A tryptophan on a helix, with a glutamate and a lysine just along from it and a phenylalanine nearby, marks this site on a type II toxin-antitoxin system RelE/ParE family toxin from Levilactobacillus parabrevis.

The target sequence: MEFQYYDWEEFKRFLNSLPNKDATELTELIFKIQKVGFSFSAKQQWIKKLSQNLYEIRSRRANNIQRVVYFHVENHIFVISHGFTKKTNKIPLHEINKAKRRKVIYLTRKDLHND

The starting antibody Fv: VH: EVQLQQSGPELVKPGASVKMSCKASGYSFTMFHIHWVKQKPGQGLEWIGYIRPYNGDTKYNEKFKGKATLTSDKSSSTAYMELSSLTSEDSAVYYCARGPHFDYWGQGTLVTVSA VL: DIVMTQSPATLSVTPGDRVSLSCRASQSVYMLVHWYRQKSHESPRLLIKYADTLQSGIPSRFSGSGSGSDFTLSINSVEPEDVGVYYCQNNAYDPETFGSGTKLEIK

Modelled complex:
Amino acid sequence: MEFQYYDWEEFKRFLNSLPNKDATELTELIFKIQKVGFSFSAKQQWIKKLSQNLYEIRSRRANNIQRVVYFHVENHIFVISHGFTKKTNKIPLHEINKAKRRKVIYLTRKDLHND
Amino acid sequence: EVQLQQSGPELVKPGASVKMSCKASGYSFTMFHIHWVKQKPGQGLEWIGYIRPYNGDTKYNEKFKGKATLTSDKSSSTAYMELSSLTSEDSAVYYCARGPHFDYWGQGTLVTVSA
Amino acid sequence: DIVMTQSPATLSVTPGDRVSLSCRASQSVYMLVHWYRQKSHESPRLLIKYADTLQSGIPSRFSGSGSGSDFTLSINSVEPEDVGVYYCQNNAYDPETFGSGTKLEIK
């Protein structure tokens, strides 16, 4: 798996808004998932399917309520839509909808700019 | 294969301006940022800023605001950097690189500012 | 600005040696650190991205470790082609900053 970012600068700002330990743990998890792949990460419950071609990364830290949503593009390439802090035990619908809109925009944009 | 091809060396006088180019090939130009990096002879690397070709967004290291201007042309897959009011301190090699983790670099453009 | 402090400044080694290069950030940069090698008269080349992930096409003798503010690039058996200057880079905070480099030389 290789993660790319829908908006790297937005994602960087999200990380910068977190406590340093939380941002470090979240980035450690993202890059570990990238190395070990989908199947192992799913068995560890680090990732969860949200809907068709939409997934979340879940931090393992006990007090960490950070979530990252991503989607598959092609081959081994996946795109992180964004990260957010979960305030309830349910992912807010607006975060899911944001990721769905970004998925559509990204895939349309890729098709228009690919050879 | 991904390539970033930079324009040739420039010999310019103090007070003048220079504009150099970075032509991208082998990937979708608008899907990645282009960063610019300065290296004075025998010295380290200094980040100048980036441009996002998709929408023209730029960000500058404060040190280079007013010195460097970043632009791009989607139709030719080319990023540009203009340096203004040149002094001997601007004599360096200037690299373009594809962000966010600079996996591809141009070959560099040597700028020599000489009276 | 984040200061990336690299040590040692120069490292002279014999082919086959295992070496480690240090990079310390003035504050936590999470895992957002990249390592480059620049050979004489060449562009920098990405070796390790995100602290510990080997870039495609880079020999497996290179590895990276660390998180937070302390990072290490390791070469488990140095080869003559590894001569050059090694830079670490902060990718977490703007302005993005590079360390001053470690020059690797062969005796």
């Amino acid at each position: 798996m290789e993660f790319q970012y829908y908006d790297w600068e937005e994602f960087k700002r999200f990380l910068n808004s977190l406590p340093n330990k939380d941002a470090t743990e979240l980035t450690e998890l993202i890059f570990k998932i990238q190395k070990v792949g989908f199947s192992f990460s799913a068995k560890q419950q680090w990732i969860k399917k949200l809907s068709q071609n939409l997934y979340e990364i879940r931090s393992r830290r006990a007090n960490n309520i950070q979530r990252v949503v991503y989607f598959h593009v092609e081959n081994h390439i996946f795109v992180i839509s964004h990260g957010f802090t979960k305030k309830t035990n349910k992912i807010p619908l607006h975060e899911i909808n944001k990721a769905k809109r970004r998925k559509v925009i990204y895939l349309t944009r890729k098709d228009l700019h690919n050879d | 294969e991904v390539q970033l091809q930079q324009s040739g060396p420039e010999l310019v006088k103090p007070g003048a301006s220079v504009k150099m180019s970075c032509k991208a090939s082998g990937y979708s130009f608008t899907m990645f940022h282009i960063h610019w990096v300065k290296q004075k002879p025998g010295q380290g690397l200094e980040w100048i800023g980036y441009i996002r070709p998709y929408n023209g967004d730029t960000k500058y290291n404060e040190k280079f605001k007013g010195k460097a201007t970043l632009t791009s042309d989607k139709s030719s897959s080319t990023a540009y950097m203009e340096l203004s009011s040149l002094t001997s301190e601007d004599s360096a090699v200037y690299y373009c690189a594809r962000g966010p983790h600079f996996d591809y670099w141009g070959q560099g453009t040597l700028v020599t500012v000489s009276a | 600005d984040i200061v990336m402090t690299q040590s040692p400044a120069t490292l002279s080694v014999t082919p086959g040696d295992r070496v480690s290069l240090s990079c310390r950030a003035s504050q936590s940069v999470y895992m957002l650190v990249h390592w480059y090698r620049q050979k004489s008269h060449e562009s920098p080349r990405l070796l390790i991205k995100y602290a510990d992930t080997l870039q495609s096409g880079i020999p497996s003798r290179f590895s990276g470790s660390g998180s937070g503010s302390d990072f290490t690039l390791s070469i488990n058996s140095v080869e003559p082609e590894d001569v050059g200057v090694y830079y670490c880079q902060n990718n977490a905070y703007d302005p993005e900053t590079f360390g001053s480099g470690t020059k690797l030389e062969i005796k």

All structures and outcomes here reflect how a prediction model saw the interface, and none was measured in a lab. Antibody residues are marked HC (heavy chain) or LC (light chain) and numbered sequentially along each chain; unmarked residues are the target's. A script chose the mutations, and each mutant was compared with the parent sequence, the best design up to that point.

The first mutant changed HC tyrosine 50 to alanine and LC serine 28 to tyrosine. The old residues lay against target Glu9 and Asn20, respectively. The predicted interaction was neither clearly stronger nor weaker, and the parent sequence stayed. HC Ala50 made no lasting contact, while LC Tyr28 still met Asn20. HC Lys59 now reached Glu9, perhaps compensating for the missing ring.

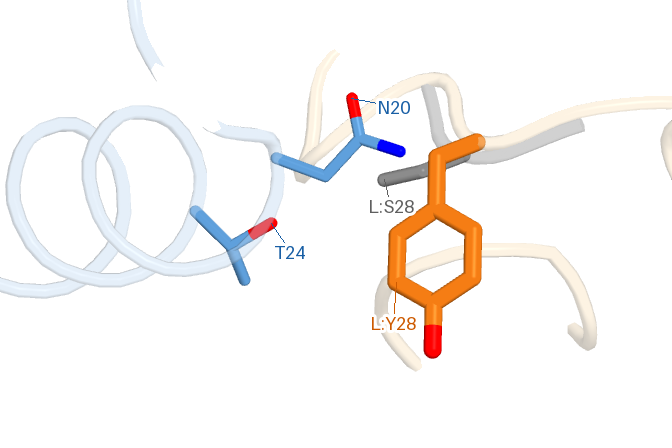
LC serine 28 to tyrosine, with the old side chain gray, the new one orange, and target Asn20 and Thr24 blue. In every panel, a dashed line is a polar contact in that particular model; the description keeps to bonds found in a majority of the models.

Next came LC serine 28 to histidine, beside Asn20, and LC alanine 92 to asparagine, where the backbone hydrogen-bonded to Asn16. The model expected binding to fall sharply. It could not place the antibody reliably, so no contacts explained the loss.

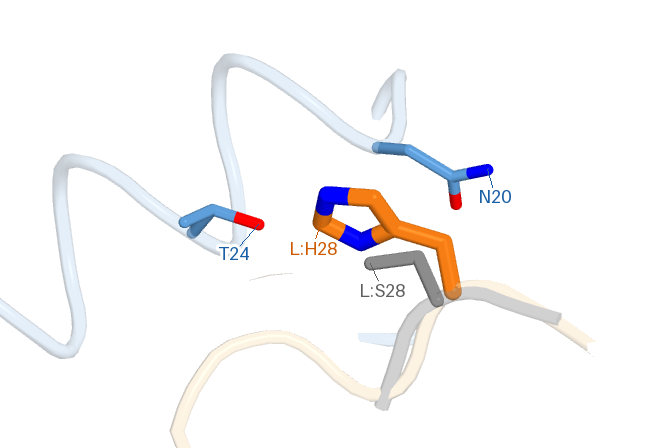
LC serine 28 to histidine, overlaid on the parent pose near target Asn20 and Thr24.

LC tyrosine 50 to tryptophan was paired with LC aspartate 94 to glycine. The tyrosine rested on Phe31, and the aspartate formed a salt bridge with Lys12, close to the like-charged Glu9. This mutant was predicted to lose much of its affinity. Its pose was uncertain, and either the larger ring or the missing charge could have been responsible.

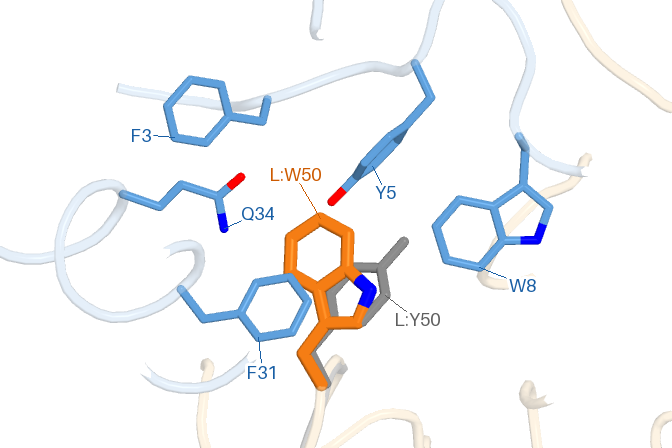
LC tyrosine 50 to tryptophan, overlaid on the parent pose near target Trp8, Phe31 and Gln34.

LC serine 28 to lysine and LC aspartate 94 to serine again altered the partners of Asn20 and Lys12. Relative to the parent sequence, the modelled interaction was far weaker. LC Lys28 stayed against Asn20 and LC Ser94 hydrogen-bonded to Glu9 and Lys12, but the antibody shifted and HC Arg52 lost its salt bridge to Asp7. A neutral hydroxyl may have been a poor substitute for the carboxylate.

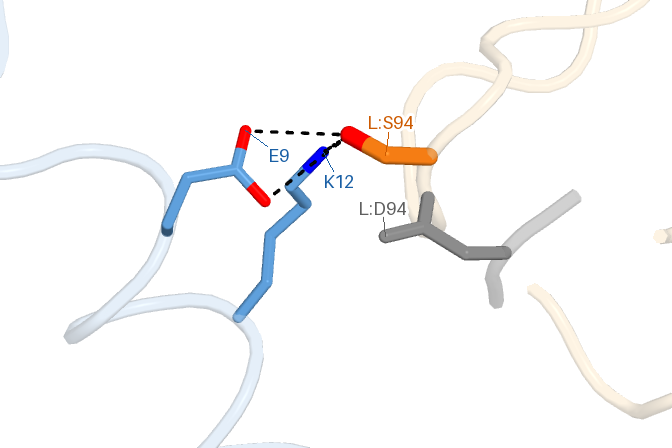
LC aspartate 94 to serine, with target Glu9 and Lys12.

LC methionine 31 to isoleucine came with LC aspartate 94 to asparagine, opposite Lys12. The methionine lay across Thr27, Glu28 and Phe31, its backbone hydrogen-bonded to Thr27. Binding was expected to drop steeply. No dependable pose emerged to separate the effect of branching from that of lost charge.

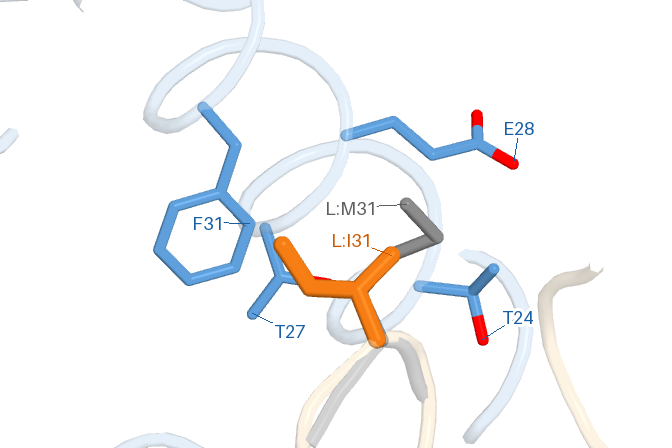
LC methionine 31 to isoleucine, overlaid on the parent pose near target Thr27, Glu28 and Phe31.

Another mutant took LC serine 28 to aspartate, next to Asn20, and LC tyrosine 30 to serine. The tyrosine covered Leu15, Ala23 and Thr27 and hydrogen-bonded to Asn16. The prediction was a large loss of affinity. The pose was unresolved, but serine was probably too small to cover that patch.

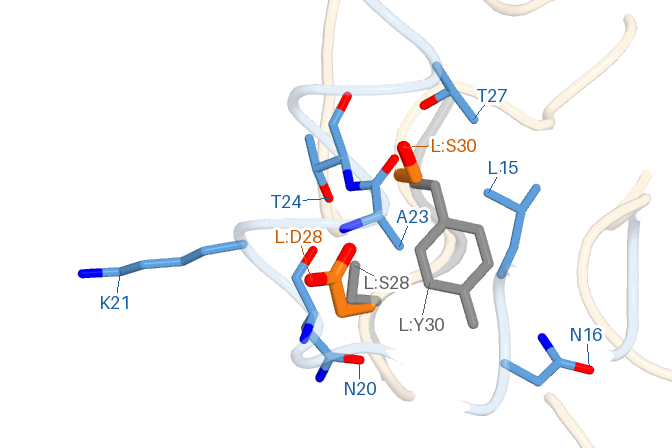
LC tyrosine 30 to serine and serine 28 to aspartate, overlaid on the parent pose near target Leu15, Asn16 and Asn20.

LC tyrosine 30 to leucine and LC aspartate 94 to threonine replaced the ring over Leu15 and the charge facing Lys12. Together they made the computed interaction much weaker, with no trustworthy placement. Leucine preserved hydrophobicity, though it offered neither a flat face nor a hydroxyl.

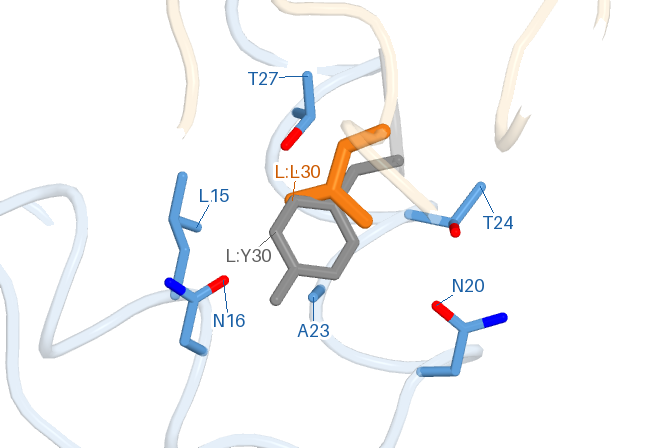
LC tyrosine 30 to leucine, with target Leu15, Asn16, Ala23 and Thr27.

HC methionine 31 to lysine changed a residue touching Tyr106 and Arg109, while LC tyrosine 30 to isoleucine revisited the Leu15 patch. The model expected binding to fall a long way and settled on no clear pose. A positive charge near Arg109 may have added to the cost of removing the ring.

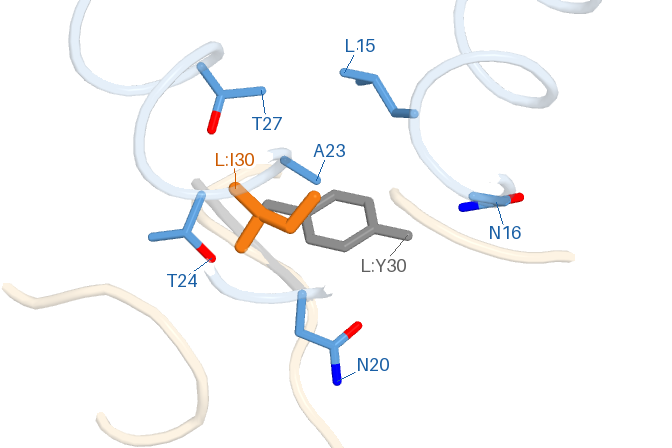
LC tyrosine 30 to isoleucine, overlaid on the parent pose near target Leu15, Asn16 and Ala23.

Then came HC arginine 52 to tyrosine and LC leucine 32 to methionine. The arginine formed a salt bridge with Asp7 and hydrogen-bonded to the Tyr6 backbone; the leucine touched Trp8 and Phe31. This mutant was predicted to gain affinity and became the parent sequence. LC Met32 kept those contacts and added Leu15 and Thr27, whereas HC Tyr52 only grazed Tyr5, Tyr6 and Tyr106. The antibody shifted, bringing HC Phe32 onto Gln4 and HC Tyr50 onto Trp8. Flexible methionine plausibly fitted the hydrophobic surface better, although neither mutation was tested alone.

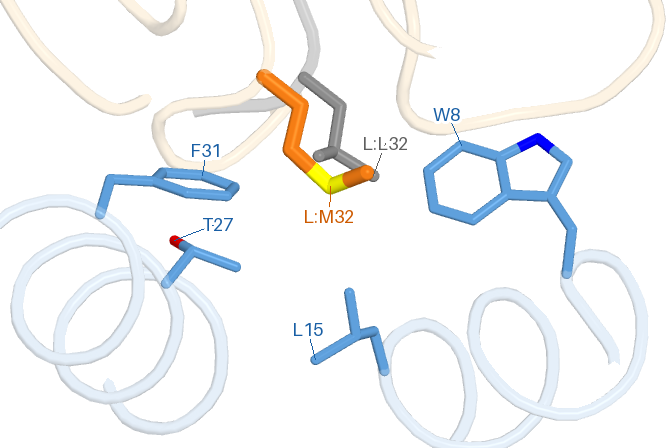
LC leucine 32 to methionine, with target Trp8, Leu15, Thr27 and Phe31.

On that background, HC phenylalanine 32 to tyrosine was combined with HC proline 100 to lysine. The phenylalanine met Gln4, and the proline sat against Tyr5 and Trp8. The predicted interaction became far weaker. HC Tyr32 gained a hydrogen bond to Glu2, but HC Lys100 retained only Trp8, and the salt bridge from LC Glu96 to Lys12 disappeared. A charged side chain may have suited this aromatic patch poorly.

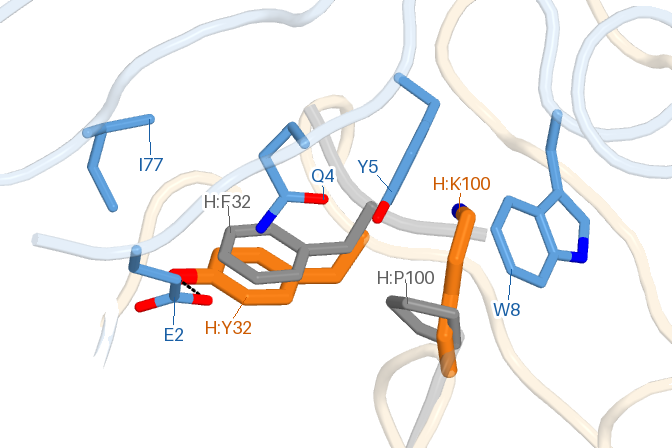
HC phenylalanine 32 to tyrosine and proline 100 to lysine, with target Glu2, Gln4, Tyr5 and Trp8.

HC serine 28 to glycine and HC threonine 30 to leucine lay by the target's C-terminal Asp115, which the serine hydrogen-bonded and the threonine brushed. The model expected binding to decline. HC Gly28 scarcely reached Asp115, and HC Leu30 leaned on His113, a contact that perhaps did not repay the lost hydrogen bond.

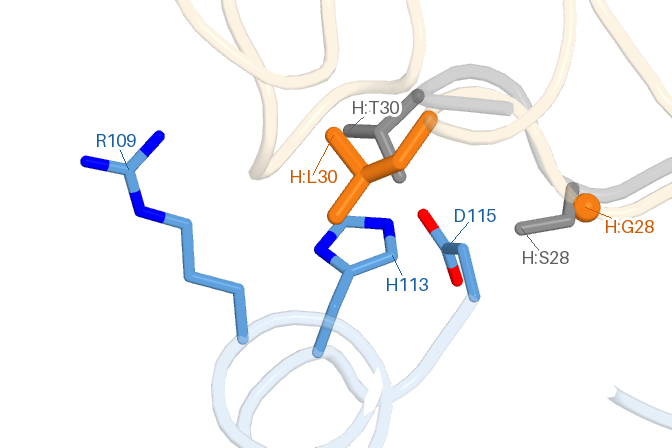
HC threonine 30 to leucine and serine 28 to glycine, with target Arg109, His113 and Asp115.

HC phenylalanine 32 to threonine replaced the ring on Gln4, and LC aspartate 52 to tyrosine replaced a glancing partner of Lys35. The mutant was predicted to lose affinity. LC Tyr52 found Phe31, but HC Thr32 had no stable contact, and in the shifted pose HC Tyr50 lost Trp8 and its hydrogen bond to Glu9. Threonine was possibly too short to reach the target's strand.

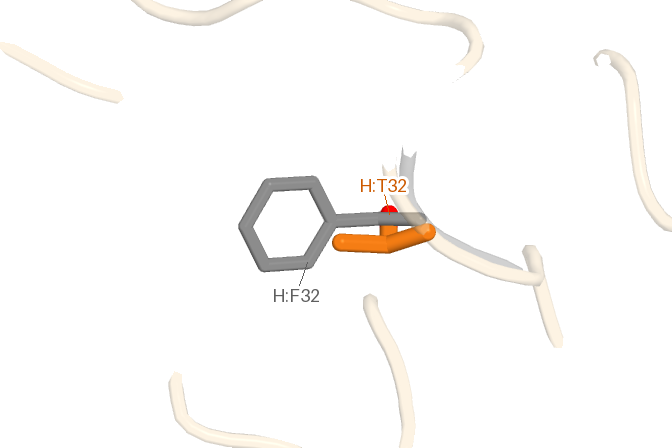
HC phenylalanine 32 to threonine, with the parent overlaid on the new pose and no target residue close enough to draw.

HC proline 100 to tryptophan, facing Tyr5 and Trp8, came with LC glutamate 96 to isoleucine, at a salt bridge to Lys12. The modelled interaction was much weaker than the parent sequence's. With no reliable pose, crowding by the indole and loss of the charge both remained possible causes.

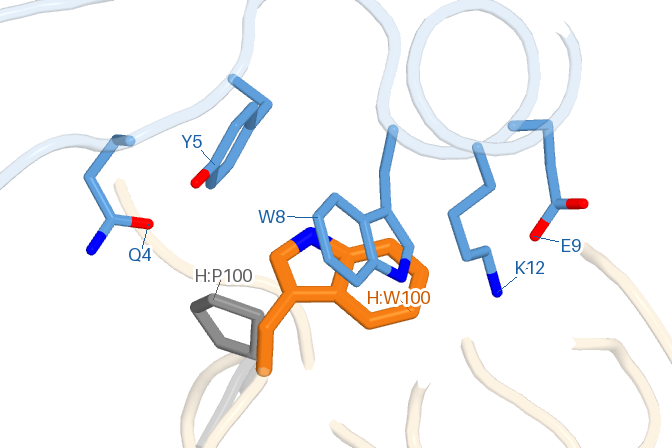
HC proline 100 to tryptophan, overlaid on the parent pose near target Gln4, Tyr5 and Trp8.

HC phenylalanine 32 to histidine and HC proline 100 to tyrosine returned to the contacts with Gln4 and with Tyr5 and Trp8. The model expected binding to rise, and both mutations entered the parent sequence. HC His32 only skimmed Glu2 and Gln4. HC Tyr100, however, lay against Gln4, Tyr5 and Trp8 and hydrogen-bonded to Gln4 and the Tyr5 backbone. HC Thr30 gained hydrogen bonds to Arg109 and Asp111, although LC Glu96 let go of Lys12. A ring with a polar tip seemed well matched to aromatic residues beside an accessible strand backbone, but the histidine may also have contributed.

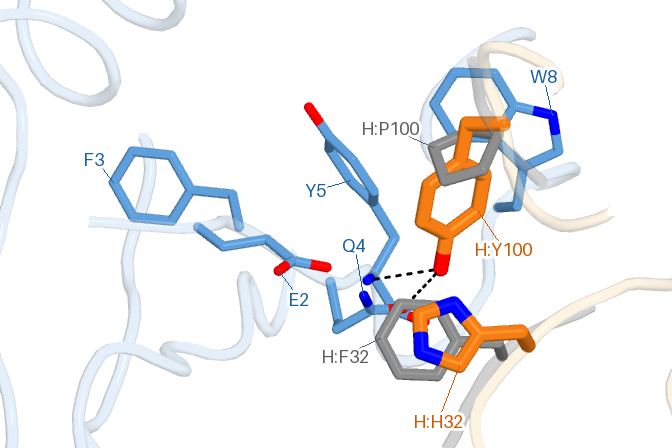
HC proline 100 to tyrosine and phenylalanine 32 to histidine, with target Glu2, Gln4, Tyr5 and Trp8.

LC methionine 31 to isoleucine and LC aspartate 94 to asparagine then recurred on this background, where the methionine still spanned Thr27, Glu28 and Phe31 and the aspartate paired with Lys12. The mutant was predicted to give up affinity. LC Ile31 lost Phe31 and the backbone hydrogen bond, while LC Asn94 traded the salt bridge for hydrogen bonds to Glu9 and Lys12. Any relief of repulsion from Glu9 apparently fell short of these losses.

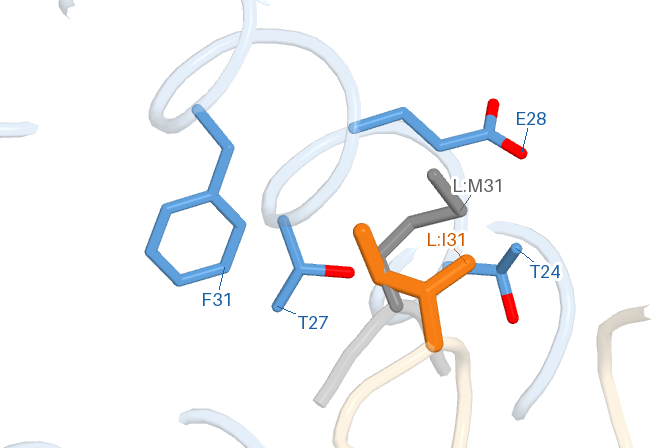
LC methionine 31 to isoleucine, with target Thr27, Glu28 and Phe31.

The same contacts were at stake in LC methionine 31 to phenylalanine with LC aspartate 94 to threonine. These made the computed interaction far weaker. LC Phe31 touched target Glu28 and Phe31 but left Thr27, and LC Thr94 hydrogen-bonded to Glu9 and Lys12. The pose moved and HC contacts with Arg109, Asp111 and Leu112 were lost, suggesting that a local mismatch had spread across the interface.

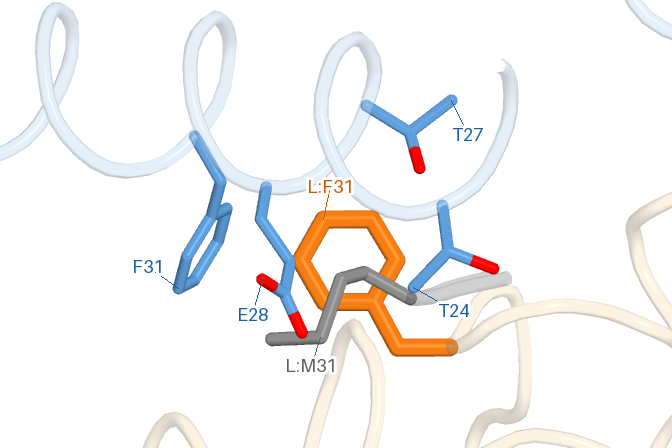
LC methionine 31 to phenylalanine, with target Thr27, Glu28 and Phe31.

HC tyrosine 100 to proline reverted the residue facing Gln4, Tyr5 and Trp8, alongside LC tyrosine 93 to phenylalanine, against Asn16. Binding was expected to fall heavily. LC Phe93 kept its contact, but HC Pro100 held only Trp8 and the antibody shifted. That made the missing HC tyrosine the likelier cause.

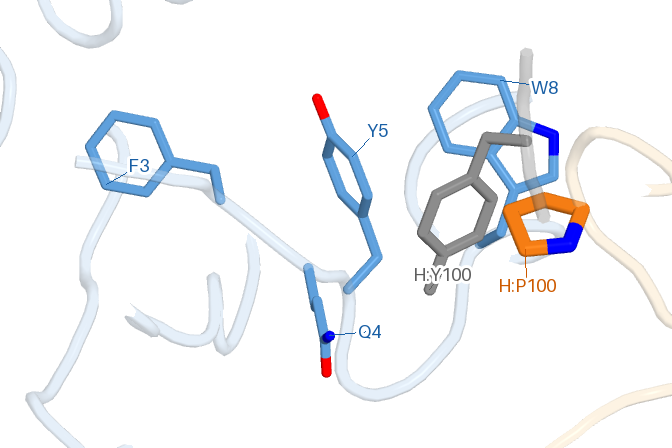
HC tyrosine 100 to proline, with target Phe3, Gln4, Tyr5 and Trp8.

LC tyrosine 30 to isoleucine was joined by LC methionine 32 to leucine. The tyrosine covered Leu15, Ala23 and Thr27, hydrogen-bonding to Asn16 and the Leu15 backbone; the methionine reached Trp8, Leu15, Thr27 and Phe31. A large loss of affinity was predicted. LC Ile30 touched Leu15, Asn16 and Ala23 without hydrogen bonds, and LC Leu32 kept only Leu15. The shorter, branched side chains probably could not span this helical surface.

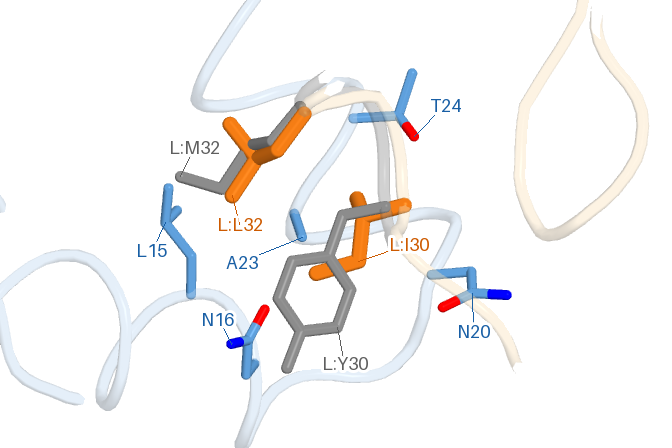
LC tyrosine 30 to isoleucine and methionine 32 to leucine, with the parent overlaid on the new pose near target Leu15, Asn16 and Ala23.

The best design overall carried HC phenylalanine 32 to histidine, HC arginine 52 to tyrosine, HC proline 100 to tyrosine and LC leucine 32 to methionine. It had a confidently modelled interface and was predicted to bind better than the start.

Its sequence: VH: EVQLQQSGPELVKPGASVKMSCKASGYSFTMHHIHWVKQKPGQGLEWIGYIYPYNGDTKYNEKFKGKATLTSDKSSSTAYMELSSLTSEDSAVYYCARGYHFDYWGQGTLVTVSA VL: DIVMTQSPATLSVTPGDRVSLSCRASQSVYMMVHWYRQKSHESPRLLIKYADTLQSGIPSRFSGSGSGSDFTLSINSVEPEDVGVYYCQNNAYDPETFGSGTKLEIK

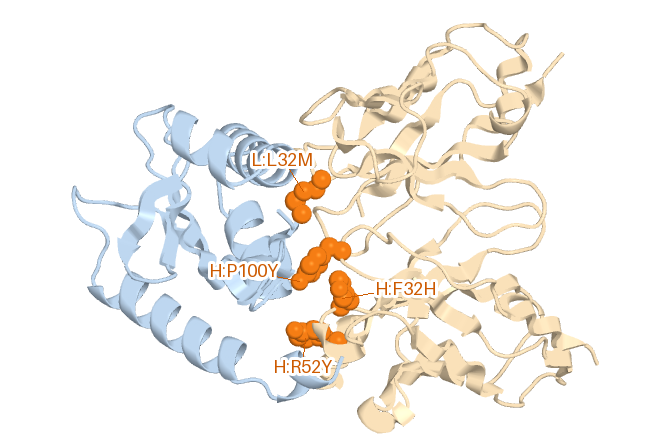
The whole final complex, with the target pale blue, the antibody pale orange and the side chains that differ from the start as orange spheres.

Against this target, the predictions favored covering the surface around Trp8 from both chains: tyrosine at HC 100 to meet the aromatic residues and hydrogen-bond to the strand at Gln4 and Tyr5, and flexible methionines at LC 31 and 32 to follow the helix at Thr27 and Phe31. They also favored tyrosine at LC 30 over Leu15 and Asn16, and aspartate at LC 94 opposite Lys12, despite nearby Glu9. Around this core, HC Tyr50 and HC Lys59 engaged Glu9, while HC Thr30, HC Tyr52 and HC Tyr54 met Arg109.

The predictions argued against neutral residues at LC 94, small or aliphatic ones at LC 30, isoleucine or phenylalanine at LC 31, and lysine or tryptophan at HC 100. Because the mutations always came in pairs, each preference remained an inference, best supported at LC 30 and LC 94, where several different replacements all accompanied weaker predicted binding.